The binder covered a surface of CopZ, a bacterial copper chaperone, made up of part of a helix, the β-strands beside it and a loop leading out of one of those strands. The binder was a nanobody of 125 residues, numbered here sequentially along the chain, as is the target, rather than by an antibody scheme.

Target sequence: MKSQIHLCQADIPTEILVFKTNLATKKRGKAAGHILNQNSSIVEWSIDMEDIDNVLRIVTSGNISEYQIIKMLRTNGFLCEILLD

Starting design: EVQLVESGGGLVEAGGSLRLSCVASGLASSNYAMAWFRQVPGQEREFVSHISKLGLLKYYADSVKGRFTISRDNAKNAMYLQMNELKPDDTAVYYCAAGTQGFFDPKEPDDYDFWGQGTQVTVSS

Here is the predicted structure of the unmutated complex.
């Protein structure tokens, strides 16, 4: 008898990564969001545009690093750096 | 048709607690982010709190941080606001809002597509 191993989203560790950005306008936020939405390792994200640092919070499945996110955004013309808290 | 129905408002003494509920119909709960806004007559609506569609990201206005807790139960299509340490300044009509977009500006009312009718919260001193 074969046993079937079920993997679901709850079994995959998730992590919240926090960045300082220049996503200060809806136009920039939409452009950055389009890029983030194309990556399957990014589960959810949001931008606090009213924060002085335009804080971007990203929930990941753990298959993408902070530096990969920074590179992805910088390659597309956005400022992005780790926000140590 | 999408409907958001708030409940749980009322009159409470300062220092007390209330729990607001918002039940959505006409939307699958995992497809929208939700928020609470409040409004005092003669003033613009004020952001209170936001919760992402999976509940993994939460935001609070500075004036309520540490006192209010937002949560959701997607199986029930419901969002909640636990309000502790209530102050007279918290007196307002509280509105539930929902947005279906992939882009989120949690504090911007125009980013939310659907709104409830509001529930009155009155905090006496």
């Amino acid at each position: 008898m074969k046993s079937q191993i079920h993997l679901c989203q709850a079994d995959i560790p998730t992590e919240i990564l926090v960045f300082k950005t220049n996503l200060a306008t809806k136009k920039r936020g939409k452009a950055a969001g389009h890029i983030l939405n194309q990556n399957s390792s990014i589960v959810e994200w949001s931008i606090d545009m009213e924060d002085i640092d335009n804080v971007l919070r990203i929930v990941t499945s753990g298959n993408i690093s902070e530096y990969q996110i920074i590179k992805m955004l910088r390659t597309n013309g956005f400022l992005c750096e780790i926000l140590l808290d | 048709e999408v409907q958001l129905v708030e409940s749980g408002g009322g009159l409470v003494e300062a220092g007390g607690s209330l729990r607001l509920s918002c039940v959505a119909s006409g939307l699958a709960s995992s497809n929208y982010a939700m928020a609470w806004f409040r409004q005092v007559p003669g003033q613009e609506r004020e952001f209170v709190s936001h919760i992402s569609k999976l509940g993994l990201l939460k935001y609070y206005a500075d004036s309520v941080k540490g006192r209010f807790t937002i949560s959701r139960d997607n199986a029930k299509n419901a969002m909640y606001l636990q309000m502790n340490e209530l102050k007279p300044d918290d007196t307002a009509v509280y509105y539930c809002a929902a947005g279906t977009q992939g882009f989120f500006d949690p504090k911007e009312p125009d980013d939310y597509d659907f709104w409830g009718q509001g529930t009155q919260v009155t905090v006496s001193s």

All structures and effects described here came from computational prediction and may not reflect real binding.

In the starting design, the nanobody's CDR2 loop gathered around target E44 and lay against the strand residues I16, W45, S46, R57 and V59. Its CDR3 loop covered the target's helical K26, G29 and K30 and the stretch from W45 to E50. Each variant was made from the best design so far and compared with it, and every edit was to the binder.

The first variant was Y59→W/D105→S. Y59, in CDR2, hydrogen-bonded to target S46 and rested on R57, while D105, in CDR3, lay against target M49. The predicted binding outlook was neutral, and the starting design was retained. W59 preserved the tyrosine's contacts and reached target D48, but S105 only grazed the target and binder F103 lost M49. Another aromatic hydrogen-bond donor thus seemed acceptable at 59, although a gain and a loss could have cancelled.

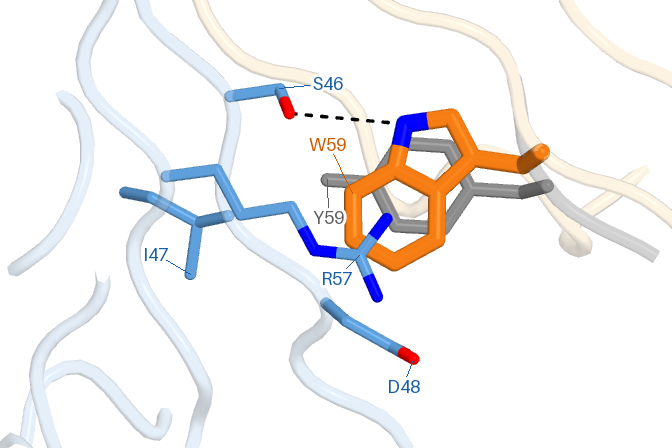
Y59→W near target S46, I47, D48 and R57, with the old side chain in gray, the new one in orange and target residues in blue. In every panel, a dashed line is a polar contact in that particular model; the text counts only contacts that most of the models share.

F103→G/D105→F/P106→T rewrote the middle of CDR3. F103 had covered target K26, G29, K30, W45, I47 and M49, D105 had touched M49, and P106 had brushed I47. With these edits applied, binding was predicted to strengthen greatly, and the variant became the best design so far. The pose shifted. G103 and F105 formed backbone hydrogen bonds to the backbone of target I47, F105 leaned on D48, and binder F104 now occupied much of F103's former site. T106 made no steady contact, and binder K107 lost its salt bridge to target D48. Backbone pairing with the strand plausibly outweighed that loss, though no single edit could be credited.

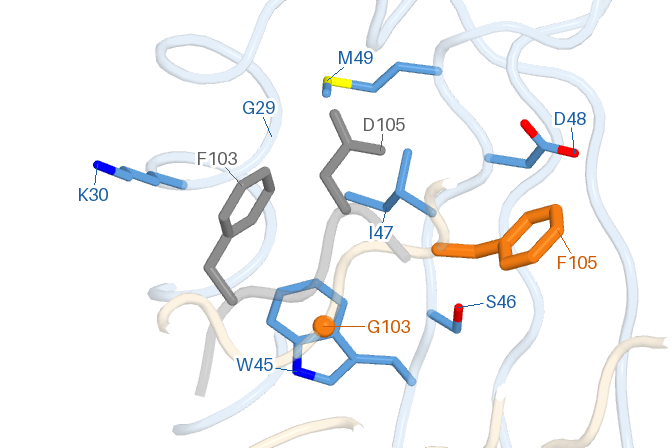
F103→G and D105→F beside target G29, K30 and W45 through M49.

F104→L altered the CDR3 residue now seated against target K26, G29, K30, I47 and M49. I read the prediction as a non-event for binding, and the edit was not kept. Leucine held the same contacts apart from K30. This patch, which offers nonpolar side chains and the hydrocarbon stems of lysines, apparently did not require an aromatic ring.

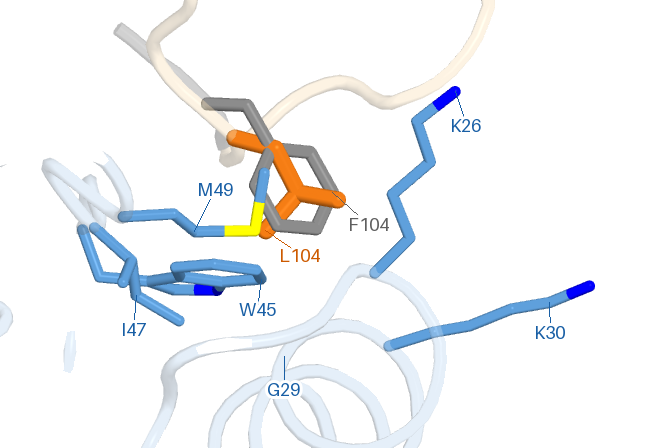
F104→L among target K26, G29, K30, W45, I47 and M49.

K107→R replaced a CDR3 lysine that only skimmed target E50. Once it was introduced, the nanobody became a plainly tighter binder in the prediction, and the edit was carried forward. R107 formed salt bridges with target D48 and E50, and its backbone hydrogen-bonded to E50, as did the neighboring T106. Arginine's longer reach and broad guanidinium group probably let it span both carboxylates where lysine had not.

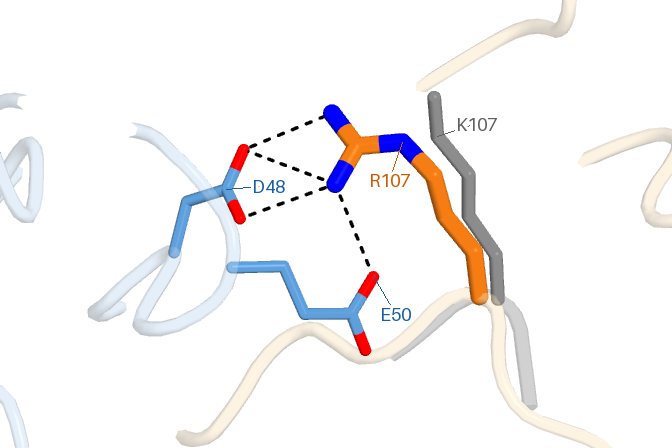
K107→R beside target D48 and E50.

L54→R/F104→I/F105→G touched both loops. L54 lay on target E44 and bonded to it through its backbone, F104 filled the patch beside the helix, and F105 paired with I47 while resting on D48. The bottom line was much poorer predicted binding, and the variant was dropped. R54 contacted target V43 and E44 without forming a salt bridge, I104 exchanged I47 for W45, and G105 kept the backbone bond but left D48 uncovered. Despite new hydrogen bonds from binder Y59 and T106, R107 lost its salt bridge to E50. That loss and the missing ring were both plausible causes.

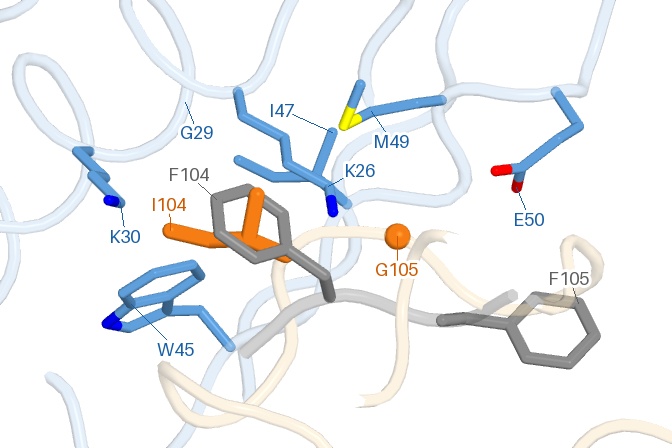
F104→I and F105→G with target K26, G29, K30, W45, I47, M49 and E50.

L54→A/Y59→I changed the CDR2 leucine lying on target E44 and the tyrosine that engaged S46 and R57. The computed outlook was strongly negative, so neither edit was kept. A54 retained only its backbone bond, I59 scarcely reached R57, and binder S52 no longer nestled against E44. The smaller side chains probably left the strands poorly covered, and isoleucine, unlike tyrosine or tryptophan, could offer S46 no hydrogen bond.

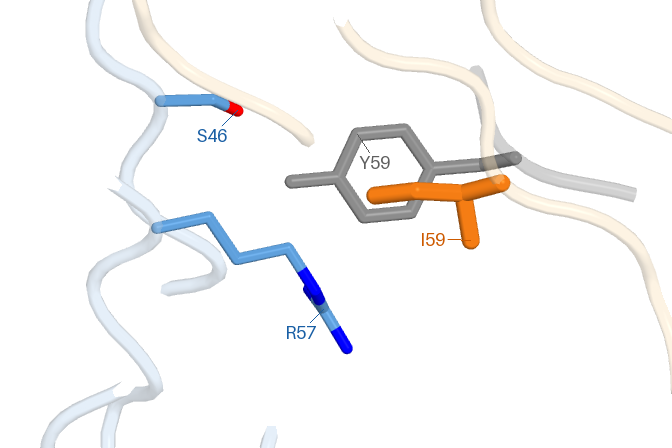
Y59→I near target S46 and R57.

F104→L/F105→Y/T106→G altered the residues that contacted the helix-side patch, target I47 and D48, and target E50, respectively. With these edits, binding was expected to weaken plainly, and the best design so far stood. L104 behaved as before and Y105 reproduced the phenylalanine's contacts, but G106 lost hold of the target and the backbone bond from R107 to E50 disappeared. Because leucine had been tolerated earlier, a loosening of the loop by glycine was a reasonable suspect, though tyrosine could not be excluded.

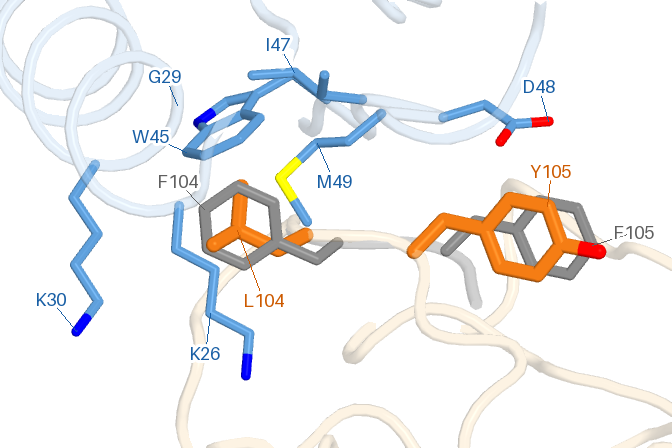
F104→L and F105→Y with target K26, G29, K30, W45, I47, D48 and M49.

S52→R/G55→I/Y59→K lay wholly in CDR2, where S52 hydrogen-bonded to target E44, G55 just brushed it, and Y59 engaged S46 and R57. I took the prediction as a large loss for binding, and the variant was discarded. It could not be placed reliably on the target, so no new contacts could be read. Bulk at two small positions may have crowded the turn around E44, and lysine would have brought a positive charge near target R57.

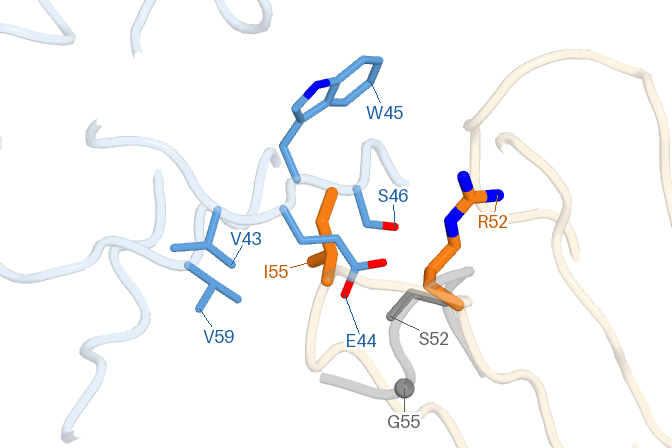
G55→I and S52→R, with the variant laid onto the earlier design's pose, near target V43, E44, W45, S46 and V59.

S52→K/R107→I replaced the serine bonded to target E44 and the arginine bridging D48 and E50. Once these were introduced, the nanobody became a far weaker binder in the model, and they were not retained. K52 lay against E44 and S46 with neither a hydrogen bond nor a salt bridge, and binder L56 lost its hold on E44. I107 merely rested on E50. Polar anchors had gone from both loops, which probably explained the decline, and a positive charge near E44 had not ensured an ion pair.

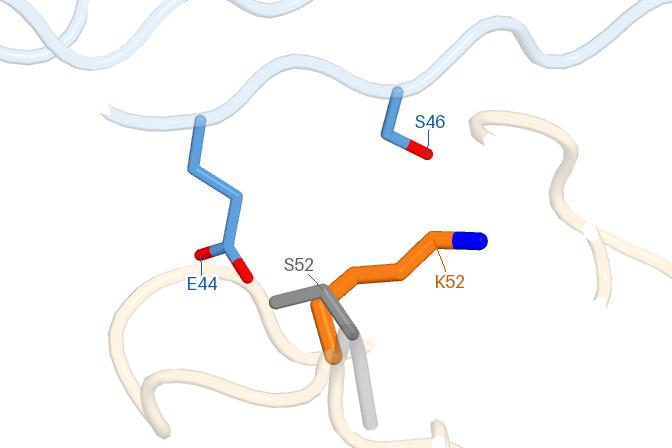
S52→K beside target E44 and S46.

G55→E/F104→N/D111→N changed the glycine near target E44, the ring on the helix-side patch, and a CDR3 aspartate that paired with target K26 but also sat close to E50. The bottom line was far poorer computed binding, and the variant was set aside. N104 hydrogen-bonded to the backbone of target W45 and I47 but gave up the nonpolar packing. N111 barely reached K26, and E55 gained nothing. New hydrogen bonds apparently could not repay the lost packing and salt bridge.

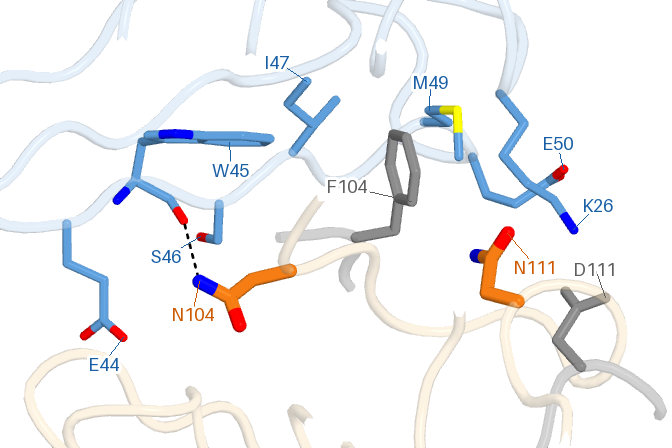
F104→N and D111→N with target K26, E44 through I47, M49 and E50.

L54→F/G55→K/R107→S altered the leucine on target E44, the glycine skimming it, and the arginine holding D48 and E50. The predicted outlook was strongly negative, and nothing was carried forward. No dependable binding pose emerged. Serine could not have replaced the salt bridges, and the larger residues may have distorted the CDR2 turn, but these effects could not be separated.

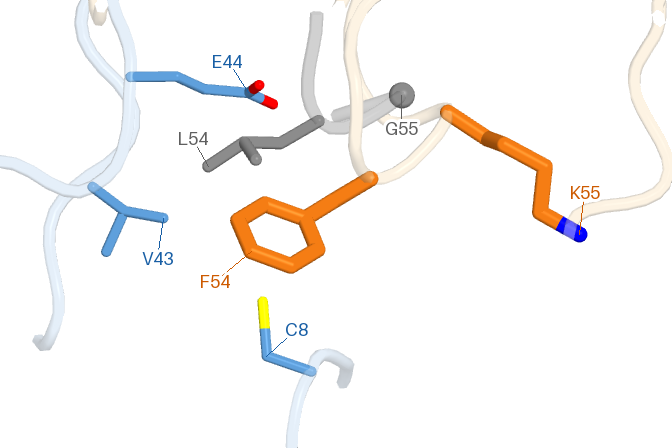
L54→F and G55→K near target C8, V43 and E44.

F104→L was then tried alone with R107 in place, the phenylalanine still touching target K26, G29, K30, I47 and M49. Binding was expected to remain essentially unchanged, and the best design so far was retained. Leucine traded K30 for W45, and binder F105 added a backbone bond to target M49. These adjustments brought no clear benefit, again suggesting that either hydrophobic residue could serve.

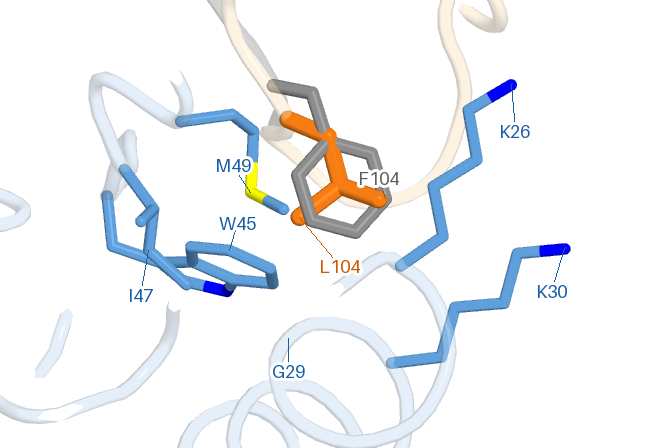
F104→L in the R107 design, among target K26, G29, K30, W45, I47 and M49.

G99→S/F104→L combined the same replacement on that patch with an edit to a CDR3 glycine that had no steady target contact. I read the prediction as a plain gain for binding, and both edits were carried forward. L104 contacted target K26, G29, K30, W45 and M49, and F105 again paired with the M49 backbone. T106 exchanged its hydrogen bond to E50 for packing on M49, and binder D111 no longer sat near the like charge of E50. Since leucine alone had been neutral, the gain pointed to S99 or to the combination. S99 made no steady contact either, so it may have acted by shaping the loop.

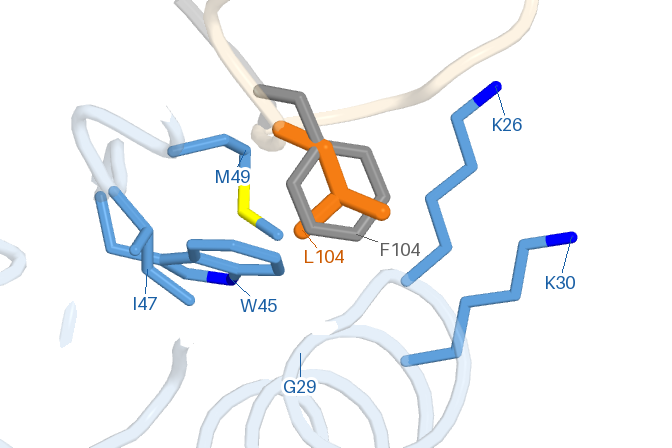
F104→L, as made together with G99→S, among target K26, G29, K30, W45, I47 and M49.

G55→R/L56→T/R107→Q changed the glycine near target E44, a leucine that bonded to E44 through its backbone and lay on V59, and the arginine at D48 and E50. With these edits, binding was predicted to weaken severely, and the variant was dropped. The model found no convincing placement for it. Glutamine lacked the charge for the acidic pair and threonine offered V59 less nonpolar surface, so both loops may have lost their grip.

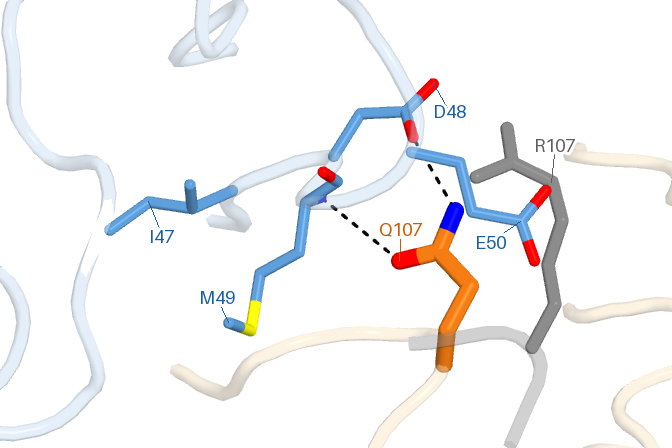
R107→Q near target I47, D48, M49 and E50.

L57→V/G103→K/L104→F came next. L57, in CDR2, spread across target I16, E44, W45, S46, R57 and V59, G103 paired with the I47 backbone, and L104 filled the helix-side patch. Once these edits were introduced, the nanobody became a much weaker predicted binder, and they were rejected. V57 reached only S46 and R57. K103 kept its backbone bond and touched W45, but the backbone bonds from binder F105 to M49 and from binder K58 to R57 were lost. As phenylalanine had served well at 104, the shorter valine or the added bulk at 103 seemed the likelier cause.

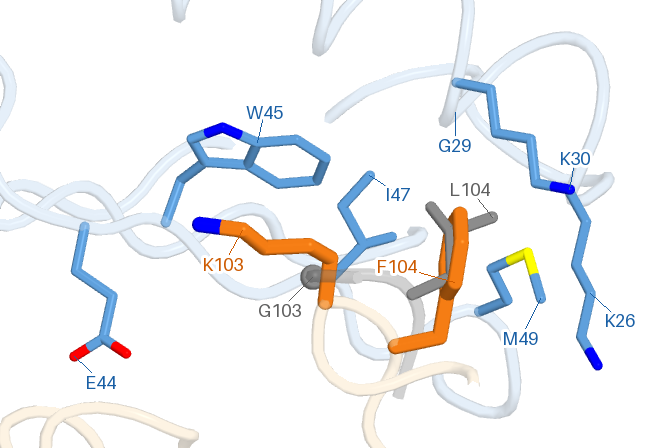
L104→F and G103→K with target K26, G29, K30, E44, W45, I47 and M49.

S52→Y/G103→S/T106→S replaced residues that bonded to target E44, paired with I47 and rested on M49, respectively. The bottom line was far poorer modelled binding, and the best design so far stood. Y52 lay on E44 and S46 without the serine's hydrogen bond, S103 touched W45 but no longer paired with I47, and S106 made no steady contact. F105 also lost its backbone bond to M49. Even a small side chain at 103 may have disturbed the strand pairing, although that edit was not tested alone.

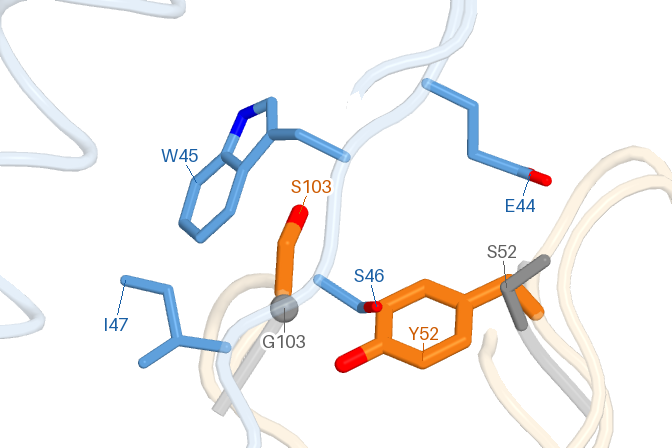
S52→Y and G103→S near target E44, W45, S46 and I47.

E108→K reversed the charge of a CDR3 glutamate lying close to target E50. The predicted outlook was neutral, and the edit was not kept. K108 rested on E50 without a salt bridge, while binder T106 lost its contact with M49. The original repulsion may have been mild, or its relief offset by the lost packing.

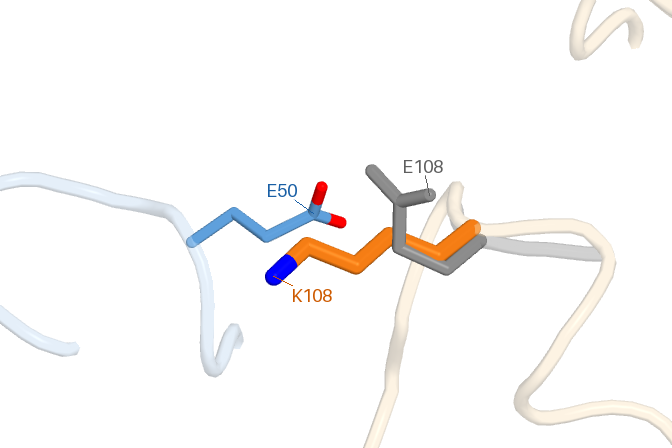
E108→K beside target E50.

The best design overall was G99→S/F103→G/F104→L/D105→F/P106→T/K107→R, with all its edits in CDR3. Its interface was modelled with confidence, and its predicted binding was far better than that of the starting design.

Final design: EVQLVESGGGLVEAGGSLRLSCVASGLASSNYAMAWFRQVPGQEREFVSHISKLGLLKYYADSVKGRFTISRDNAKNAMYLQMNELKPDDTAVYYCAASTQGGLFTREPDDYDFWGQGTQVTVSS

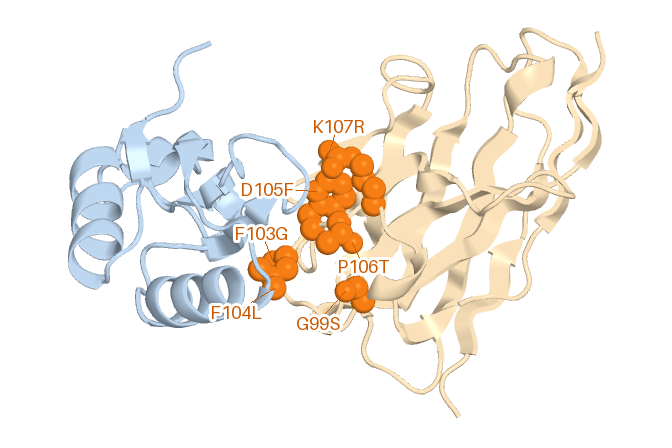
The final complex, with the target in pale blue, the binder in pale orange and the side chains that differ from the start as orange spheres.

Taken together, the predictions favored a binder that held the target's E44–E50 stretch at both ends and paired with its backbone in between. In CDR2 they favored a small hydrogen-bonding serine at 52 and the backbone of the surrounding turn for target E44, with glycine kept at 55. Leucines at 54, 56 and 57 covered the strands, and an aromatic hydrogen-bond donor at 59 suited target S46 and R57.

In CDR3 they favored glycine at 103 and phenylalanine at 105 for pairing with target I47 and M49, leucine or phenylalanine at 104 against the helix, and threonine at 106, with serine at 99 helping alongside L104. Arginine at 107, facing target D48 and E50, was the one edit predicted to improve binding on its own, and aspartate at 111 supplied a partner for target K26. The predictions disfavored enlarging positions 52, 55 or 103, shortening the side chains that covered the strands, making 104 polar, and removing the charge at 107, although these warnings all rested on variants with several edits at once.